Mutating a minibinder against a Bacillaceae resolvase domain

An aspartate in a target loop stood out at the edge of the binding site, placing a negative charge beside a stretch of mostly hydrophobic helix and strand. The target was the N-terminal domain of a resolvase from Bacillaceae, and the binder was an 83-residue minibinder. All structures and effects on binding described here were predicted by computation, and none was measured in an experiment.

Target sequence: MHKAVIYCQLEPDQLVEKEVEHIQAFIEKVDADIMGVFIDSHDSNDELMNMANQDLSVVSFLYLNKPLADEFDYKLLQELARQEQFEILYFDEAMDD

Starting binder sequence: SAEDERAVARVVEAVRRDPRFRHYEVLVLRAPRAPFFILVREPDADGDEDDAEAGKPRIILRATPAELDGMLERLRRAVAALQ

Predicted complex (target, then binder):
Amino acid sequence: MHKAVIYCQLEPDQLVEKEVEHIQAFIEKVDADIMGVFIDSHDSNDELMNMANQDLSVVSFLYLNKPLADEFDYKLLQELARQEQFEILYFDEAMDD
Amino acid sequence: SAEDERAVARVVEAVRRDPRFRHYEVLVLRAPRAPFFILVREPDADGDEDDAEAGKPRIILRATPAELDGMLERLRRAVAALQ
């Protein structure tokens, strides 16, 4: 079972409860050991930075609910993926496997 | 397991009864190896709809089966640290 983390960013009017339901549905279909879940509001990257400070060396996959809107945040994730050797996937791509 | 689900349910019920969490809703995300407990800041019943903290996840903690017995105290400490 591969180890993974999940990062989600909410839309401005999206309820956390609904995103947790979406994450739950995704987790039920993916065969991965979820080591962490990080959820930001639309106007924050605090949890993204929290995730970046974790030890991700054991993680194979980072799952995103959607593309990050902020280009600097996305570049941070790409560099982190290169350094820690994990792959960035989206909920839809993982479910097509 | 049924035993793990009963432990999760006890944590949820304890959070809902504890006045220290009165401004939070507790959600559970059931991952294959461990549940996550998520505390979301609720608006007050008479609350300001412009409350910047309402609806935001404040605390997300993973609990392995071995950690479930201490989970309420971990959540209490996490809420206290937000003070």
């Amino acid at each position: 079972m591969h180890k993974a983390v999940i990062y989600c960013q909410l839309e401005p009017d999206q309820l956390v409860e609904k995103e947790v339901e979406h994450i739950q549905a995704f987790i039920e279909k993916v065969d991965a050991d979820i080591m962490g879940v990080f959820i930001d509001s639309h106007d924050s990257n605090d949890e993204l930075m929290n995730m970046a400070n974790q030890d991700l060396s054991v993680v194979s996959f980072l799952y995103l609910n959607k593309p990050l809107a902020d280009e600097f945040d996305y570049k941070l994730l790409q560099e982190l993926a290169r350094q820690e050797q994990f792959e960035i996937l989206y909920f839809d791509e993982a479910m097509d496997d | 397991s049924a035993e793990d689900e009963r432990a999760v349910a006890r944590v949820v019920e304890a959070v809902r009864r504890d006045p220290r969490f009165r401004h939070y809703e507790v959600l559970v995300l059931r991952a294959p190896r461990a549940p996550f407990f998520i505390l979301v800041r609720e608006p007050d019943a008479d609350g300001d709809e412009d409350d910047a903290e309402a609806g935001k996840p404040r605390i997300i903690l993973r609990a392995t089966p071995a950690e479930l017995d201490g989970m309420l105290e971990r959540l209490r400490r996490a809420v206290a640290a937000l003070q």

In the starting model, the binder laid a three-stranded sheet against the target. Binder L27, L29, A31, F36, I38, V40 and I60 covered a nonpolar surface that included target V16, V20, I23, I27, I34, V37 and I39. The loop aspartate, target D33, lay beside binder R33 and R62. Each step was made on the baseline, meaning the best design up to that point, and was compared with it.

Step 1. R30N was predicted to be deleterious and was not kept. Binder R30, in the first strand, made a hydrogen bond through its backbone to target Q24, and asparagine preserved it. The neighboring binder A31, however, lost its packing against target I27. The cost may have come from a small shift of the strand, since the contact at the mutated position was unchanged.

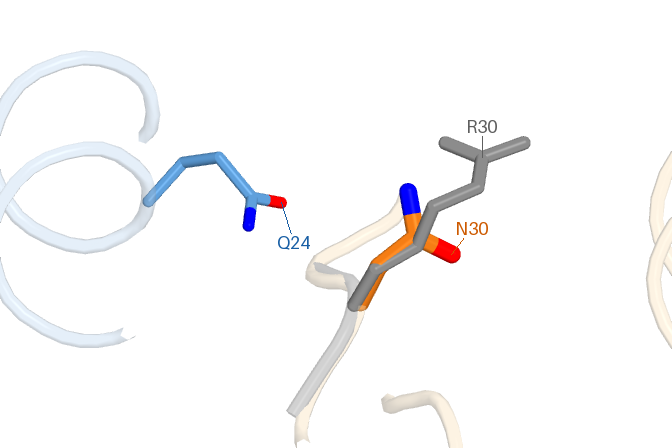
Binder R30N is shown beside target Q24, with the old side chain in gray, the new one in orange and the target in blue. Here and below, any dashes link polar atoms that lie close in one sampled model; the discussion ignores those that don't recur across predictions.

Step 2. L29A+R30K+R62M was strongly disfavored by the calculation. The variant could not be placed reliably on the target, so its contacts were unknown. In the baseline, binder L29 in the first strand sat among target I23, Q24, I27 and V37. Binder R62, in the third strand, formed a salt bridge with target D33, hydrogen-bonded to the backbone of I34 and rested against M35. Alanine would fill less space and methionine could not supply those polar bonds, but the loss could not be assigned to any one mutation.

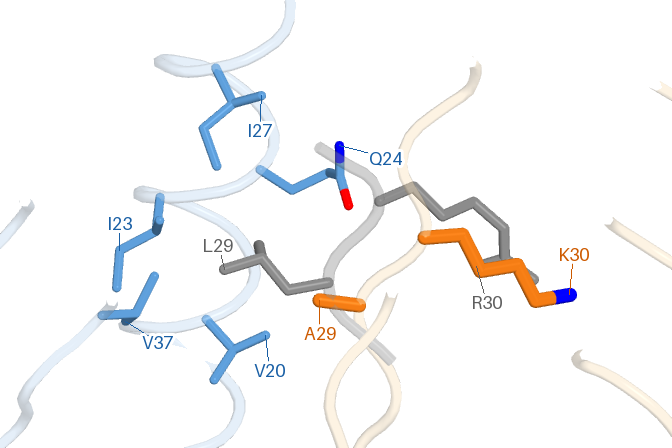
Binder L29A and R30K are overlaid on the baseline pose, near target V20, I23, Q24, I27 and V37.

Step 3. R62L was inferior by the score. Leucine only grazed target M35, and the bonds to target D33 and the I34 backbone disappeared. Binder R33 moved from target D33 to M35, while binder L29 lost contact with target I27. A nonpolar side chain was apparently a poor match for a loop that offered a carboxylate and a backbone carbonyl.

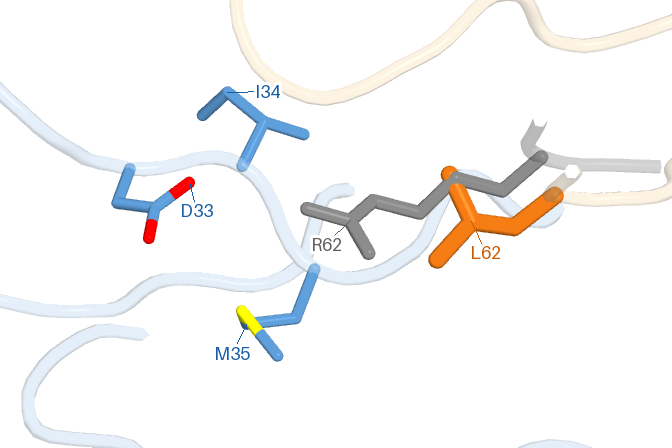
Binder R62L is shown with target D33, I34 and M35.

Step 4. R62Y was computed to be unfavorable. Tyrosine made only marginal contact with target M35, and its hydroxyl replaced none of the arginine's polar bonds. Binder R33 also came close to target K3, bringing like charges together. Aromatic bulk seemed no substitute for a positively charged hydrogen-bond donor.

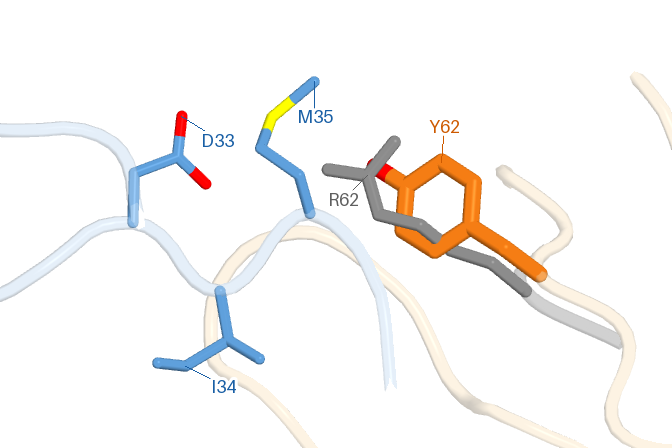
Target D33, I34 and M35 are drawn around binder R62Y.

Step 5. L29F+R30V+R33K was predicted to be highly deleterious, and no dependable binding mode emerged. Phenylalanine may have been too large or rigid for the space that binder L29 occupied between the target helix and V37. The loss could also have involved binder R30, next to target Q24, or binder R33, a loop residue that had leaned on target D33.

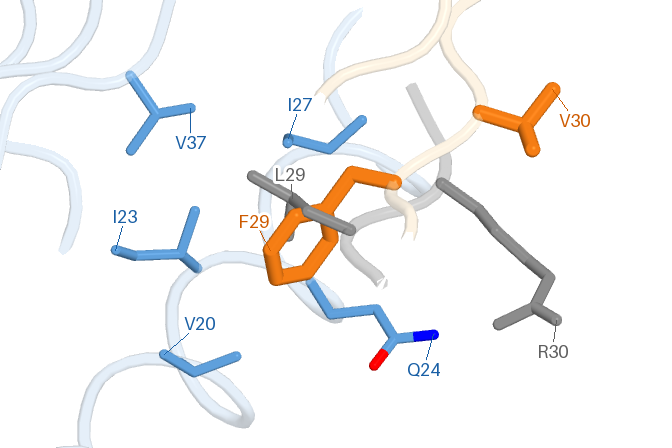
Binder L29F and R30V appear with target V20, I23, Q24, I27 and V37.

Step 6. R30K+F36L+R62W was far inferior by the score. Binder K30 retained the backbone hydrogen bond to target Q24. In the second strand, binder F36 had spread across target I34, M35, G36 and V37, whereas leucine reached only V37. A flat ring probably suited the backbone left exposed by the target glycine. Binder W62 found no stable partner, and binder I38 lost its contact with target V20. Packing and polar bonds were lost together, so their shares of the cost were unresolved.

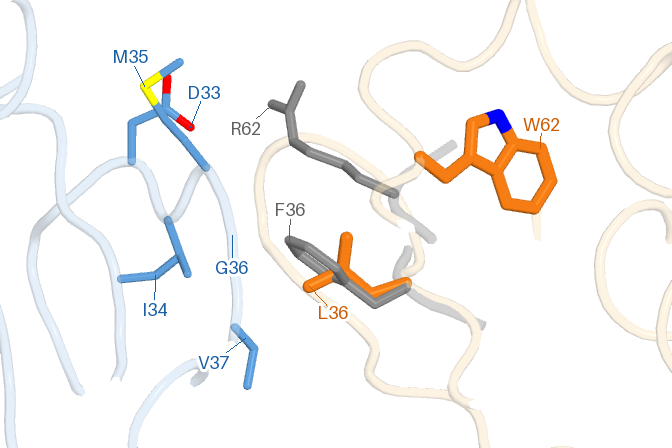
Binder R62W and F36L are shown along target D33, I34, M35, G36 and V37.

Step 7. L29Y+F36E+R62Q was computed to be very unfavorable. With no trustworthy pose, any explanation rested on the old contacts. Tyrosine added bulk and a hydroxyl where leucine had met mainly aliphatic side chains, glutamate put a charge where the phenyl ring had covered nonpolar surface, and glutamine removed the charge facing target D33. The starting design remained the baseline.

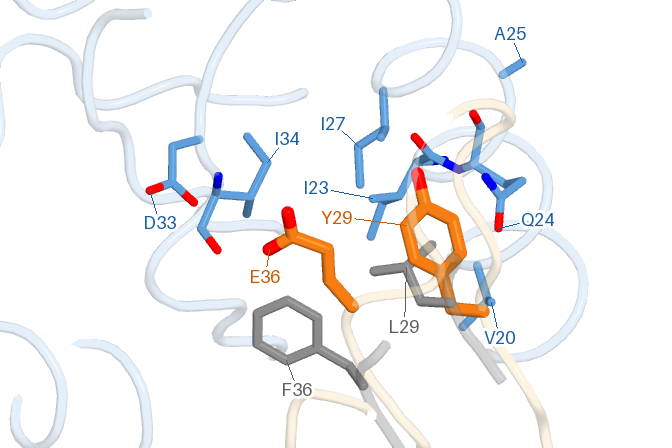
Binder L29Y and F36E are laid onto the baseline pose, with target residues including V20, I23, Q24, I27, D33 and I34.

Step 8. D4A+A14G+H23R was predicted to be beneficial, and all three mutations entered the baseline. Binder positions 4 and 14 lay in the first helix and position 23 in a loop. None was in steady contact with the target before or after, so the contacts did not explain the gain, and no single mutation could be credited.

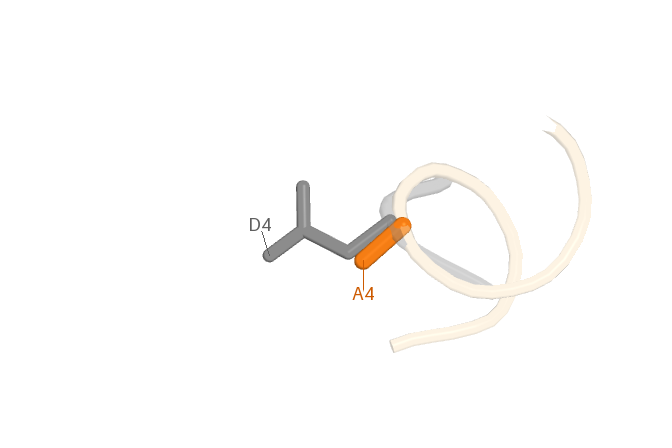
Binder D4A is shown, with no target residue near enough to be drawn.

Step 9. E25D+R30I+I60K was heavily disfavored by the calculation and gave no reliable complex. Binder E25, in the first strand, had been close to target E17, and aspartate retained the same negative charge. Binder I60, in the third strand, had packed against target I39, a nonpolar partner likely to suit lysine poorly. Binder R30 changed at the same time, leaving the cause uncertain.

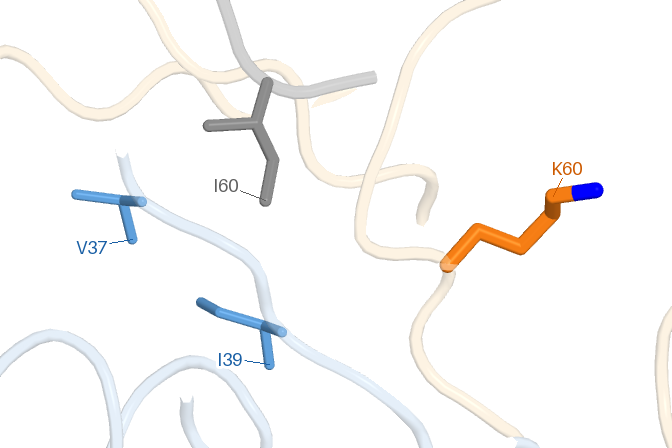
Binder I60K is superimposed on the baseline pose beside target V37 and I39.

Step 10. V26P was predicted to be roughly neutral and was not carried forward. Neither residue at this first-strand position made a lasting contact with the target, although the adjacent binder E25 was no longer close to target E17. Proline usually disturbs a strand, and relief of that repulsion might have offset such a cost.

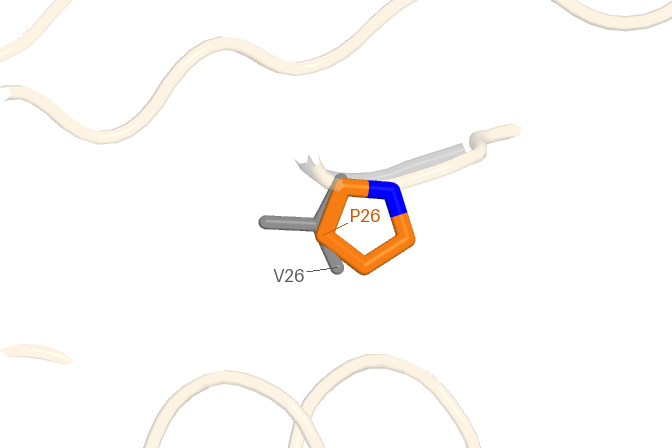
Binder V26P appears without any target residue in drawing range.

Step 11. L29Y+A31Y+F36I was far inferior to the baseline by the score, and its placement on the target was uncertain. The methyl group of binder A31 had fitted against target I27 and I34, close to the patch covered by binder L29. Two tyrosines may have overcrowded this face of the first strand, while isoleucine removed the flat ring from the second.

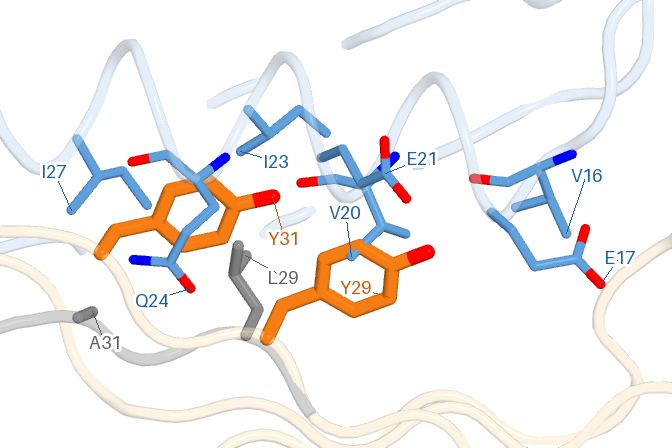
Binder L29Y and A31Y are set on the baseline pose, with target residues including V20, I23, Q24 and I27.

Step 12. R62Y, now made on the baseline from step 8, was computed to be strongly unfavorable. This time tyrosine held no steady contact with the target. Binder A31 also lost its packing on target I34, and binder E25 was no longer near target E17. The penalty was larger than in step 4, but both results suggested that the arginine's bonds helped to hold the binder against the target loop.

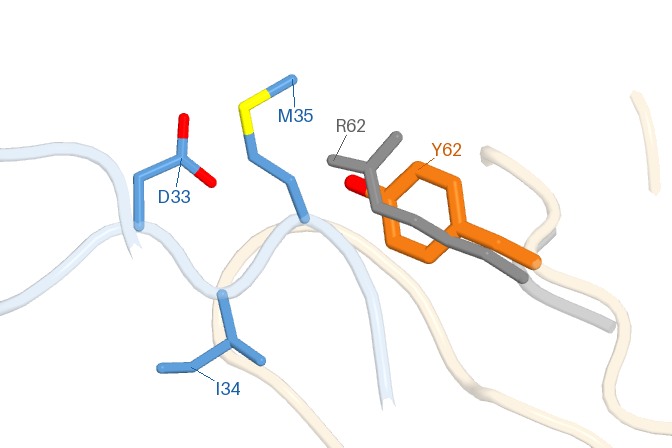
Binder R62Y is drawn next to target D33, I34 and M35.

Step 13. E25R was favored by the calculation and became part of the baseline. Binder E25 had placed a carboxylate near that of E17 on the target helix, and arginine formed a salt bridge with the same residue. No other contact changed, so the gain was most simply explained by a repulsion turning into an attraction.

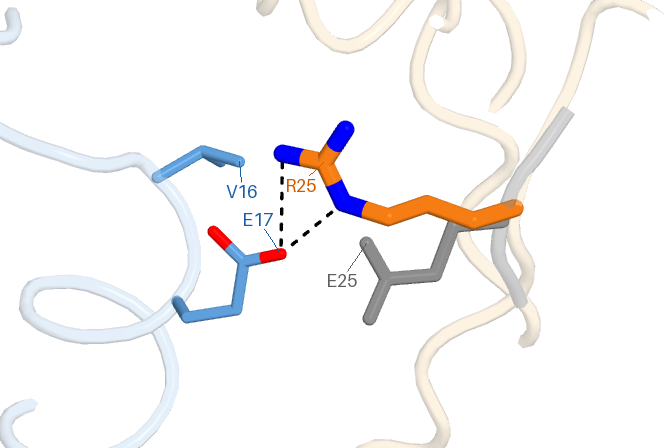
Binder E25R is shown with target V16 and E17.

Step 14. R62A was predicted to be severely deleterious. Alanine lost the contacts with target D33, I34 and M35, and binder A31 came away from target I34. Binder R33 formed its own salt bridge with target D33, but this did not make up the loss. A nearby positive charge therefore seemed insufficient without the backbone hydrogen bond and packing that binder R62 had also supplied.

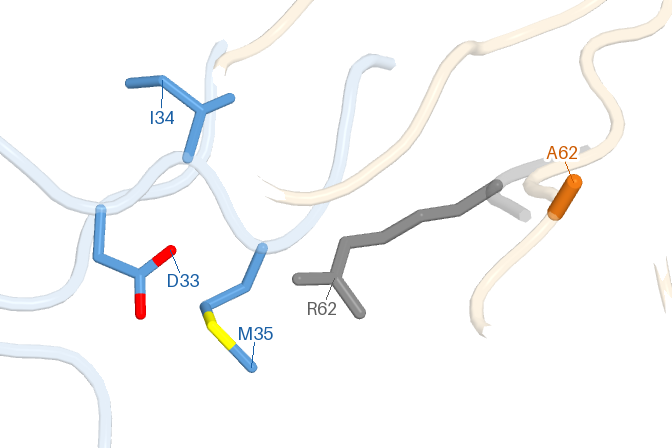
Target D33, I34 and M35 are shown beside binder R62A.

Step 15. I59V was about level with the baseline by the score and was not retained. This third-strand residue had no persistent target contact as either isoleucine or valine. Because side chains alternate faces along a strand, it probably pointed away from the face used by binder I60, and the missing carbon mattered little.

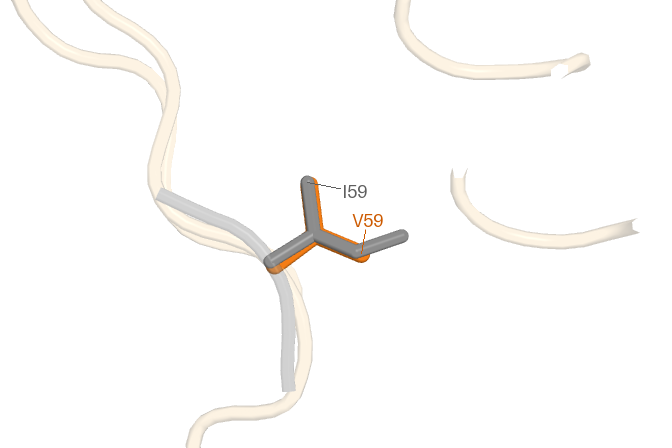
Binder I59V is shown, with no target residue close enough to include.

Step 16. R30L+R33M+R62V was computed to be highly unfavorable. Binder L30 kept the backbone hydrogen bond to target Q24 and binder M33 still lay against target D33, but binder V62 made no stable contact. Binder A31 lost target I27 and I34, although binder L29 gained target V20. The result resembled those of the single mutations at binder R62, though the other two changes could also have contributed.

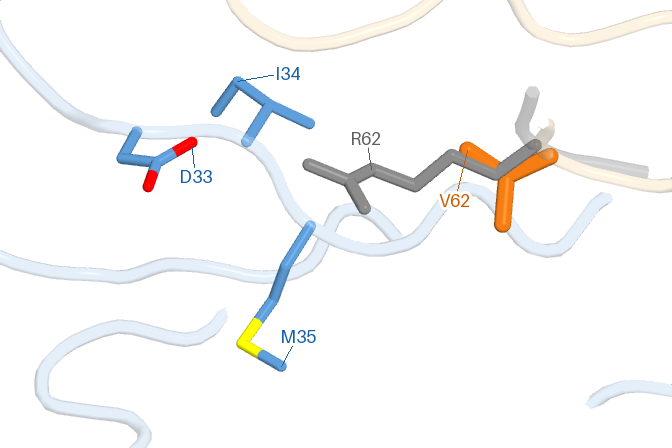
Binder R62V appears with target D33, I34 and M35.

Step 17. I60R was disfavored by the calculation and was not kept. Arginine gave up the isoleucine's packing on target I39 and instead lay against target V37 and F38, with a hydrogen bond to the V37 backbone and a salt bridge to target E47. Elsewhere, binder I38 lost contact with target V20. The new polar bonds apparently did not repay the lost hydrophobic packing and the likely cost of taking a charge partly out of water.

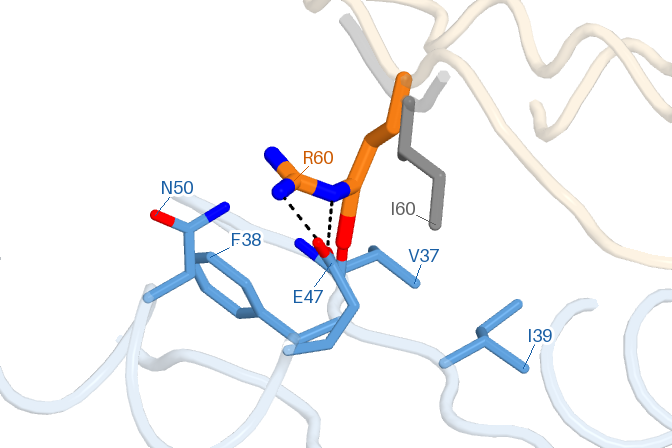
Binder I60R is shown among target V37, F38, I39, E47 and N50.

The best design was the one from step 13, which carried D4A+A14G+H23R+E25R. It was far superior to the start by the score, and its interface was predicted with confidence.

Final binder sequence: SAEAERAVARVVEGVRRDPRFRRYRVLVLRAPRAPFFILVREPDADGDEDDAEAGKPRIILRATPAELDGMLERLRRAVAALQ

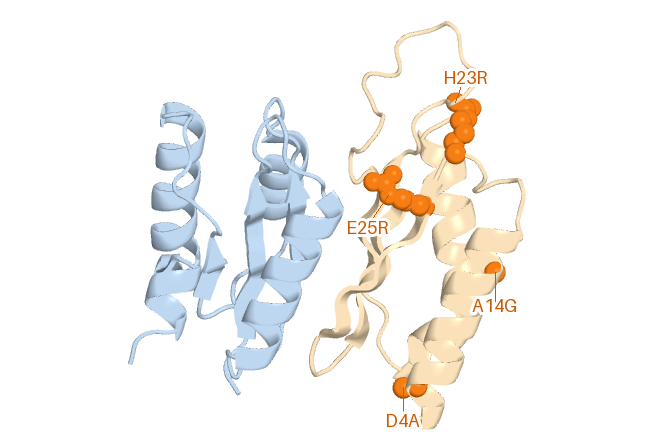
The whole final complex is shown with the target in pale blue, the binder in pale orange and the side chains that differ from the start as orange spheres.

Against this target, the predictions favored a closely fitting hydrophobic sheet with arginines facing acidic residues at its edges. The clearest evidence was for arginine at binder position 62, engaging target D33, M35 and the I34 backbone, and at position 25, pairing with target E17. Single mutations also favored isoleucine over arginine at binder position 60, against target I39, and arginine over asparagine at position 30, although the contact there ran through the backbone.

In the middle of the interface, the favored binder kept a medium aliphatic side chain at L29, a small one at A31 and an aromatic ring at F36, though these were changed only in combinations. Binder L27, I38, V40 and P57 added nonpolar packing but were never varied. The predictions argued against replacing binder R62, leaving an acid opposite target E17, or trading hydrophobic packing for a charged side chain. More tentatively, they also argued against crowding the first strand with aromatic rings.